# Side-chain chemistry of an antibody Fv against ribosomal protein uL18

How do you cover a surface where charged, polar and greasy side chains sit close together? That was the problem posed by this site on large ribosomal subunit protein uL18, a stretch of β-sheet with its adjoining loops and helices. Burying nonpolar surface generally helps association, but every polar group stripped of water needs something in return.

All structures and outcomes here were computed, and no binding was measured.

Target sequence: MKQTRTAARQSRHQRIRRKVKGTSDRPRLAVFRSHQHIYAQVIDDTRHHTLVAASSLEPELRQKLGKGSTCAASIAVGRLIAERAKAAGIERVVFDRGGNIYHGRVKALADAAREGGLDF

Starting Fv: VH: EVQLVQSGAEVKKPGESLKISCKGSGYTFDINFIGWVRQMPGKGLEWMGLIFILLSVTEYSPSFQGQVTISADKSITTAYLQWSSLKASDTAMYYCARQSPGGTARYDSWGQGTLVTVSS VL: DIVMTQTPLSSPVTLGQPASISCRSSQSLLDEDGDTVLSWLQQRPGQPPRLLIYEASNRFSGVPDRFSGSGAGTDFTLKISRVEAEDVGVYYCMQGVQAPSTFGGGTKVEIK

Numbering is sequential along each chain and follows no antibody scheme. Antibody residues carry a VH or VL prefix, and unprefixed residues belong to the target. Each candidate added one mutation to the working design, meaning the best design up to that point, and was compared with it.

## Candidate 1: VH F29→L

VH F29, in CDR-H1, rested against I43 on a target strand. With leucine in its place, the complex was predicted to form about as readily. The leucine made no lasting contact with the target, which suggested that the ring's contact with I43 had been worth little. The working design kept phenylalanine.

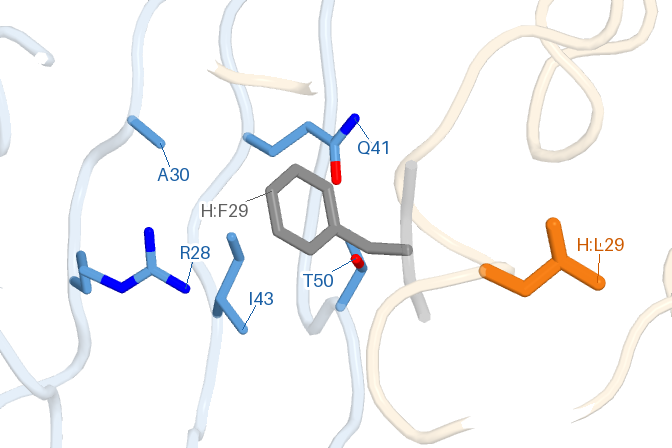
VH F29→L near target Q41, I43 and T50, with the old side chain in gray, the new one in orange and target residues in blue. Each close-up shows one of several predicted models, with close polar atoms joined by dashes; the text goes by what most predictions agree on, which may be fewer bonds.

## Candidate 2: VL A99→S

The methyl group of VL A99, in CDR-L3, touched H35 in a target loop. Serine, compared with the working design, was predicted to reduce affinity. The candidate could not be placed reliably on the target, so its contacts offered no explanation. One possibility was that the hydroxyl gave up water without finding a partner. Alanine stayed.

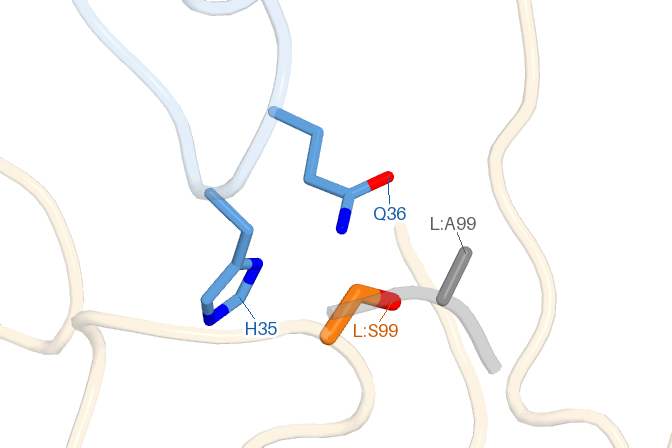
VL A99→S beside target H35 and Q36.

## Candidate 3: VH G103→N

VH G103, in CDR-H3, only grazed R33. The prediction for asparagine: a worse binder. No trustworthy binding geometry emerged, leaving the cause open. Glycine fits tight spaces and allows unusual backbone angles, and the loop may have depended on either property. The mutation was dropped.

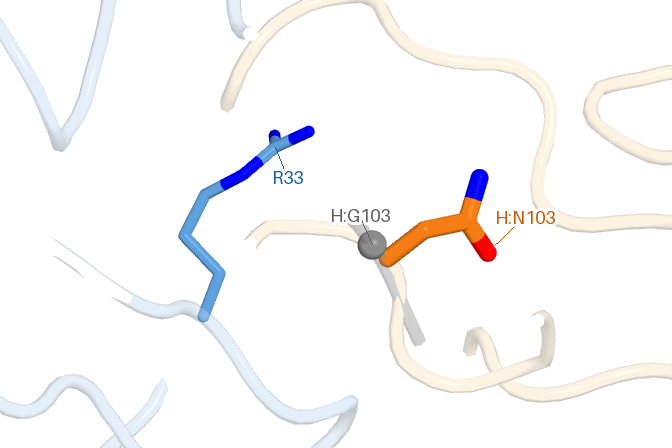
VH G103→N near target R33, with the variant laid onto the earlier design's pose.

## Candidate 4: VL D33→E

VL D33, in CDR-L1, formed salt bridges with R33 and R105 and lay against both, as well as G104. It also hydrogen-bonded to the backbone of R105, while its own backbone bonded to H103. With glutamate there, interaction with the target was predicted to be disfavoured.

The modelled complex was too uncertain to read. Since the charge was unchanged, the extra methylene probably carried the carboxylate out of a closely spaced network. Aspartate was retained.

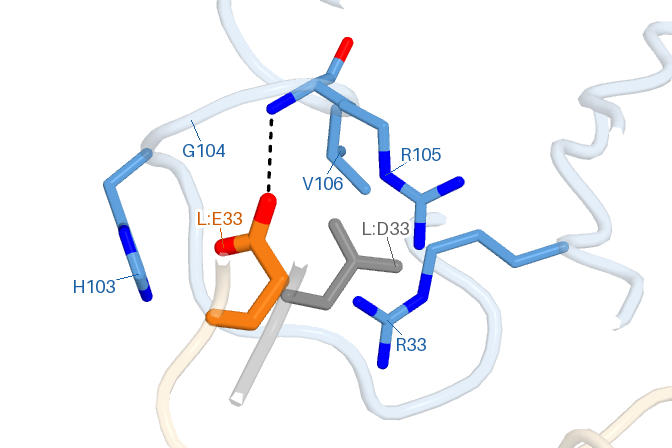
VL D33→E among target R33, H103, G104 and R105.

## Candidate 5: VH F33→L

VH F33, in CDR-H1, sat against the aromatic pair F32 and Y39 on the target's sheet. With leucine substituted, the complex was predicted to form more readily, and the mutation entered the working design.

Leucine kept both partners, and the gains appeared in CDR-H2: VH F52 reached A53, VH V57 met E58, and the backbone of VH T58 hydrogen-bonded to R62. A smaller hydrophobe may have let the neighbouring loop settle closer while still covering the rings.

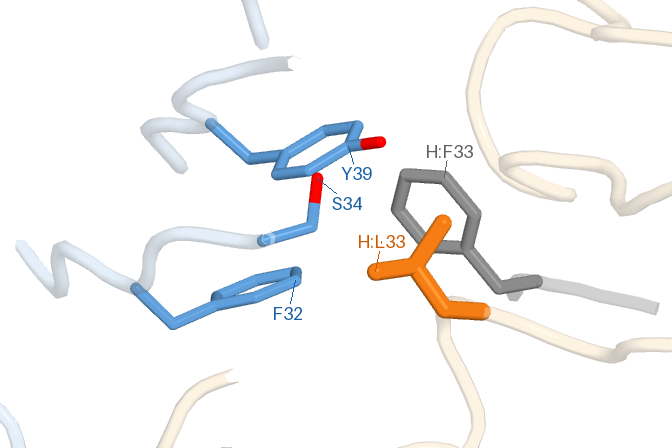
VH F33→L facing target F32, S34 and Y39.

## Candidate 6: VL A99→Y

In the updated working design, VL A99 lay against Q36. Tyrosine at this position was predicted to lower affinity and was not kept.

The ring touched Q36 and H37, VH E59 gained a salt bridge with R62, and VL D31 met H35, but VH T104 lost contact with R33. Because serine had also fared worse, the position seemed to suit a side chain that was both small and nonpolar.

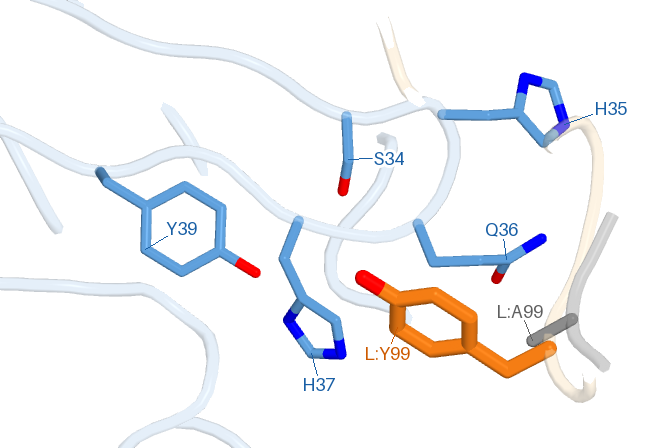
VL A99→Y alongside target H35, Q36 and H37.

## Candidate 7: VH F52→Q

VH F52, in CDR-H2, spanned Y39, A53 and S55. The computed result for glutamine: a poorer binder. Only a glancing contact with Y39 remained, and VH T104 came away from R33. A flexible amide probably could not replace a broad, nonpolar ring lying across the sheet. Phenylalanine stayed.

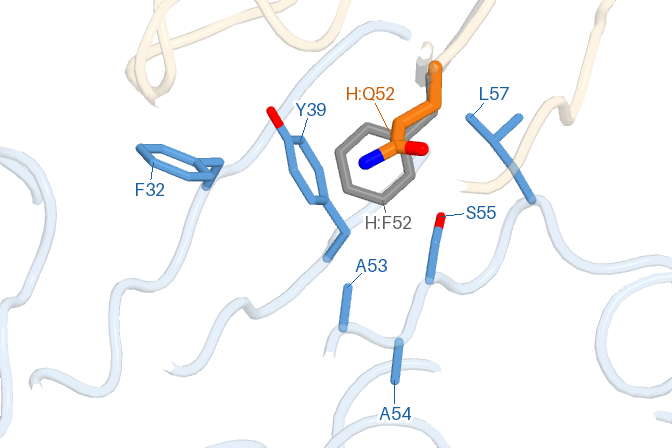
VH F52→Q with target F32, Y39, A53 and S55.

## Candidate 8: VH L55→Q

VH L55, also in CDR-H2, covered A53, A54 and E58. In the glutamine variant, binding was predicted to be disfavoured, so leucine remained.

Glutamine kept those neighbours and added hydrogen bonds to S55, E58 and the backbone of A53, so the contacts alone did not explain the loss. The new bonds may simply have failed to repay the cost of taking an amide out of water.

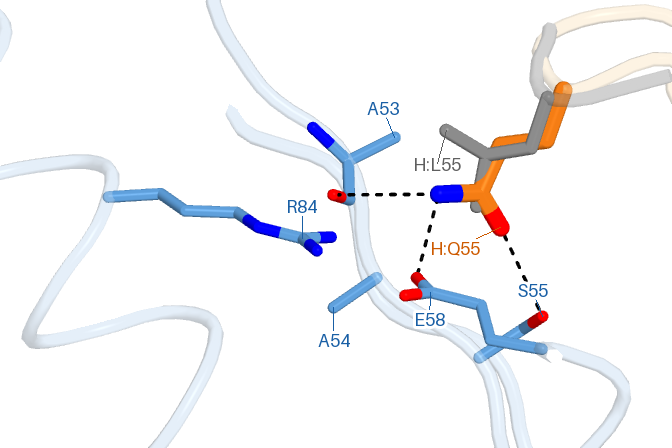
VH L55→Q next to target A53, A54, S55 and E58.

## Candidate 9: VH T104→D

VH T104, in CDR-H3, leaned on R33 and S34. With aspartate there, the complex was expected to form about as readily as before.

The aspartate touched H35 and made no salt bridge with R33. Elsewhere, VH E59 met L57, VL V37 met H35, and the backbone of VL G96 bonded to Q36. This looked like an even exchange of contacts, and the working design kept threonine.

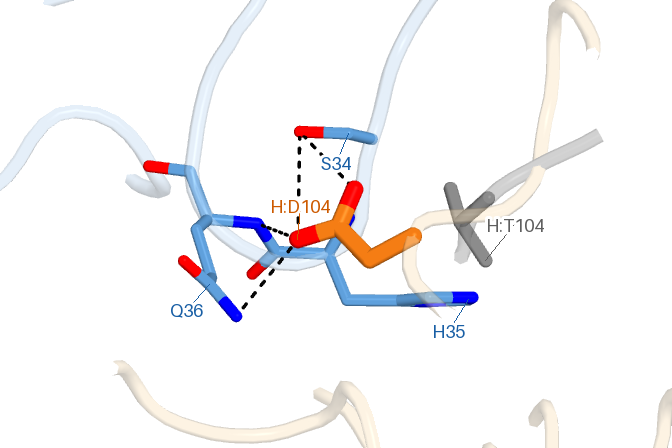
VH T104→D near target S34, H35 and Q36, with the old binder laid onto the new pose.

## Candidate 10: VH L55→I

This mutation replaced VH L55, still against A53, A54 and E58, with its isomer. Relative to the working design, isoleucine was predicted to reduce affinity.

It held on to E58 but lost both alanines, although VH E59 gained a hydrogen bond to H37. Isoleucine branches closer to the backbone. Taken with the glutamine result, this suggested that the position needed both leucine's shape and its nonpolar character. Leucine again stayed.

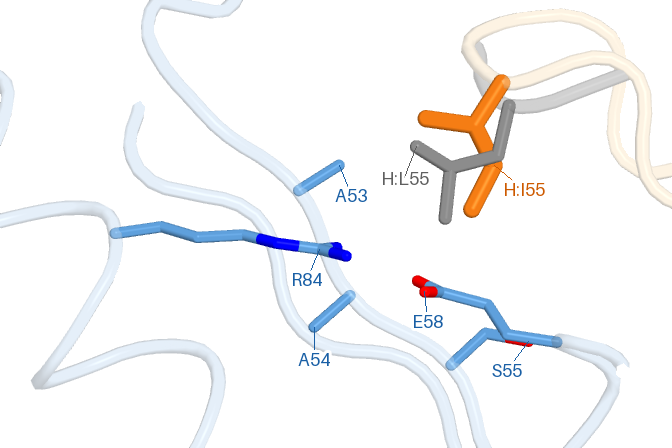
VH L55→I beside target A53, A54 and E58.

## Candidate 11: VL E32→S

VL E32, in CDR-L1, made only marginal contact with S69 and T70. The prediction for serine: a far better binder. It was carried forward.

Serine hydrogen-bonded to T70, in a target helix. Across the interface, VH E59 bonded to H35 and touched L57, and VH Q99 bonded to S34. A short hydroxyl side chain plausibly fitted where a long carboxylate had not, letting the whole Fv seat better. Removing a charge may also have eased repulsion within this acidic loop.

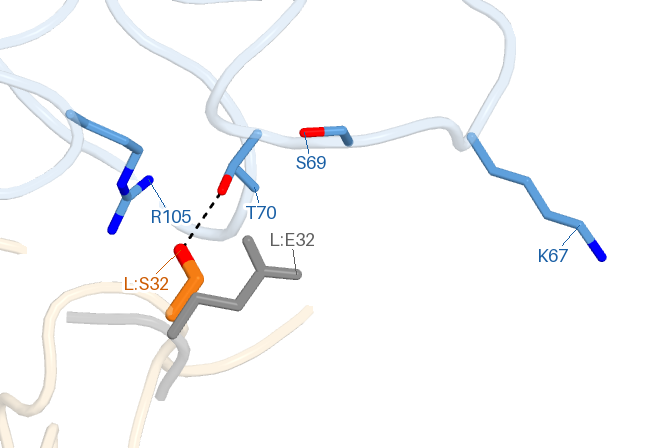
VL E32→S near target S69, T70 and R105.

## Candidate 12: VH F29→P

By now VH F29 touched H48 as well as I43. With proline there, interaction with the target was predicted to be favoured, and the mutation joined the working design.

Proline nestled against I43, H48 and H49, and its backbone hydrogen-bonded to Q41, which lost its bond with VH N32. VH Y27 gained a hydrogen bond to D45, and VL D33 closed against R33. Since leucine had been neutral in the starting design, the benefit more likely came from proline's constraint on the loop than from removal of the aromatic ring.

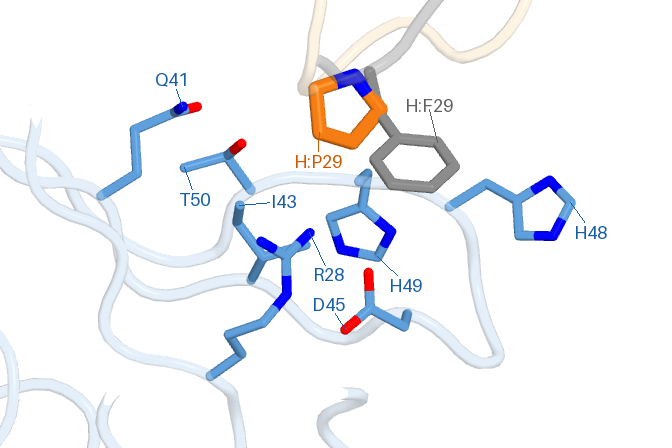
VH F29→P among target Q41, I43, D45, H48 and H49.

## Candidate 13: VL D31→A

VL D31, in CDR-L1, made salt bridges with R33 and R105. Once it was trimmed to alanine, the complex was predicted to form far less readily.

Alanine merely brushed H35, and both bridges were gone. The losses extended to the other chain: VH W47 left H35, VH E59 left L57, and VH Q99 lost its bond to the R33 backbone. The aspartate, which was kept, apparently helped to orient the entire Fv.

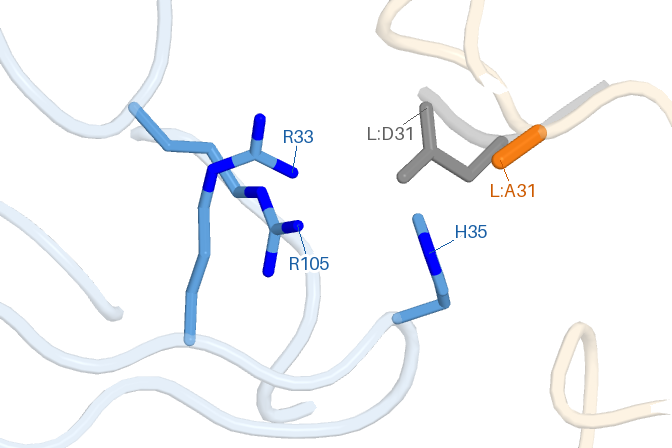
VL D31→A with target R33, H35 and R105.

## Candidate 14: VH Q99→K

VH Q99, in CDR-H3, hydrogen-bonded to S34 and the backbone of R33. Lysine was predicted to reduce affinity sharply and was not adopted.

It bonded to S34 and H35. New backbone bonds joined VH G103 to G98 and VH A105 to R33, and VH N32 regained Q41, but VH W47 and VL A99 both lost H35. Burying a positive charge near R33 and disturbing the packing around H35 probably outweighed the added bonds.

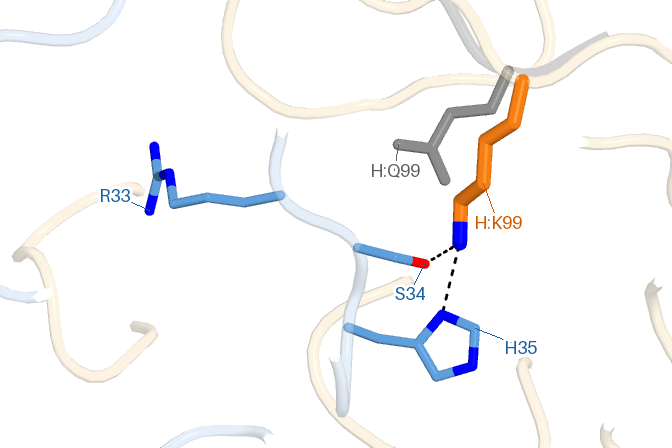
VH Q99→K facing target R33, S34 and H35.

## Candidate 15: VH L54→E

VH L54, in CDR-H2, lay across Q41, T50 and A53 on the sheet. The modelled outcome for glutamate: a worse binder.

Glutamate kept T50 and A53 but lost Q41 and formed no salt bridge. Q41 gained contacts with VH N32 and VH F52 while losing its bond to VH P29, and VH E59 lost its bond to H35. An unpaired charge on this neutral patch was the likely penalty. Leucine was retained.

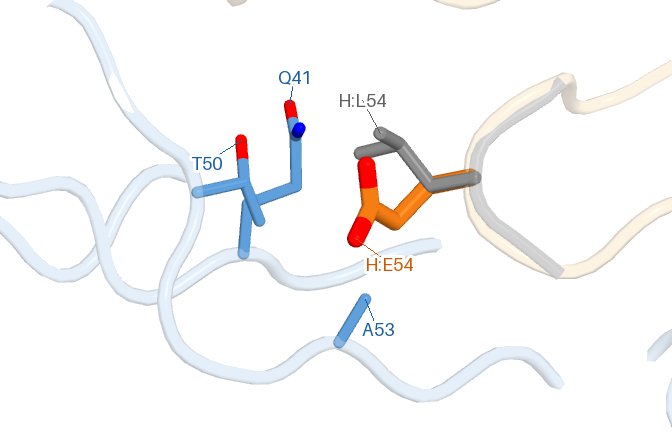
VH L54→E against target Q41, T50 and A53.

## Candidate 16: VH V57→H

VH V57, in CDR-H2, touched the target loop residues L57 and E58. In the histidine variant, interaction was predicted to be strongly disfavoured, so valine stayed.

Histidine kept both contacts and hydrogen-bonded to S55. VH D30 gained a salt bridge with R28, while VH N32 bonded to Q41 and VH E59 to S34. However, VH P29 lost H49, VH F52 lost S55, and VH L55 lost E58. The bulkier ring seemed to displace its neighbours, trading close packing for less valuable polar contacts.

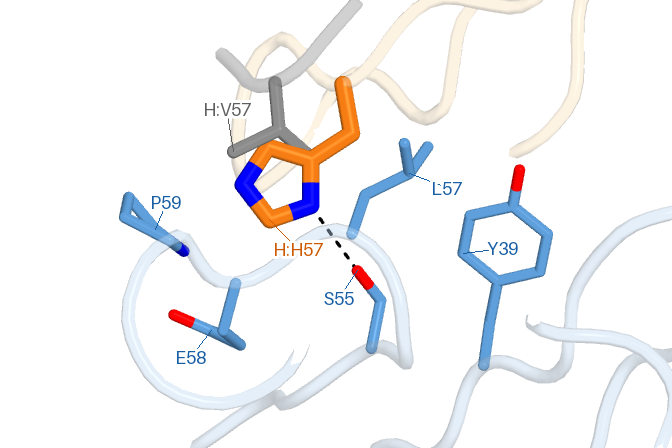
VH V57→H near target Y39, S55, L57 and E58.

## The resulting design

The best design overall was candidate 12, which combined VH F33→L, VL E32→S and VH F29→P. It was predicted to bind far better than the starting Fv, and its interface was modelled with confidence.

Final Fv: VH: EVQLVQSGAEVKKPGESLKISCKGSGYTPDINLIGWVRQMPGKGLEWMGLIFILLSVTEYSPSFQGQVTISADKSITTAYLQWSSLKASDTAMYYCARQSPGGTARYDSWGQGTLVTVSS VL: DIVMTQTPLSSPVTLGQPASISCRSSQSLLDSDGDTVLSWLQQRPGQPPRLLIYEASNRFSGVPDRFSGSGAGTDFTLKISRVEAEDVGVYYCMQGVQAPSTFGGGTKVEIK

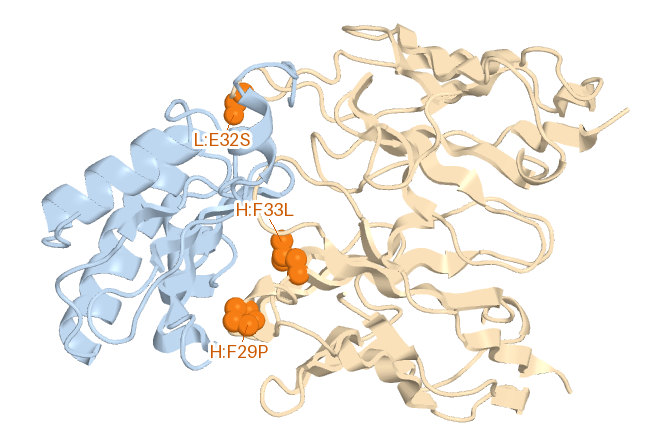
The whole final complex, with the target in pale blue, the binder in pale orange and the side chains that differ from the start as orange spheres.

## What this target wanted from a binder

At the basic patch, the predictions favoured precisely placed aspartates. VL D31 and VL D33 paired with R33 and R105, supported by the untested VL D35 at R33. Between the first two, the small, neutral VL S32 suited T70.

Over the sheet and its edge, they favoured hydrophobes of a particular shape: VH L33 and VH F52 on F32 and Y39, VH L54 and VH L55 around A53, compact VH V57 at L57, and rigid VH P29 by I43 and H48. Around S34 and H35, they preferred a neutral amide at VH Q99 and a methyl group at VL A99.

The changes to avoid were removing or lengthening the anchoring aspartates, putting positive charge at VH Q99, enlarging VL A99 or VH G103, and making the CDR-H2 hydrophobes polar. Extra hydrogen bonds were an unreliable guide, since several candidates gained them and were still predicted to bind less well.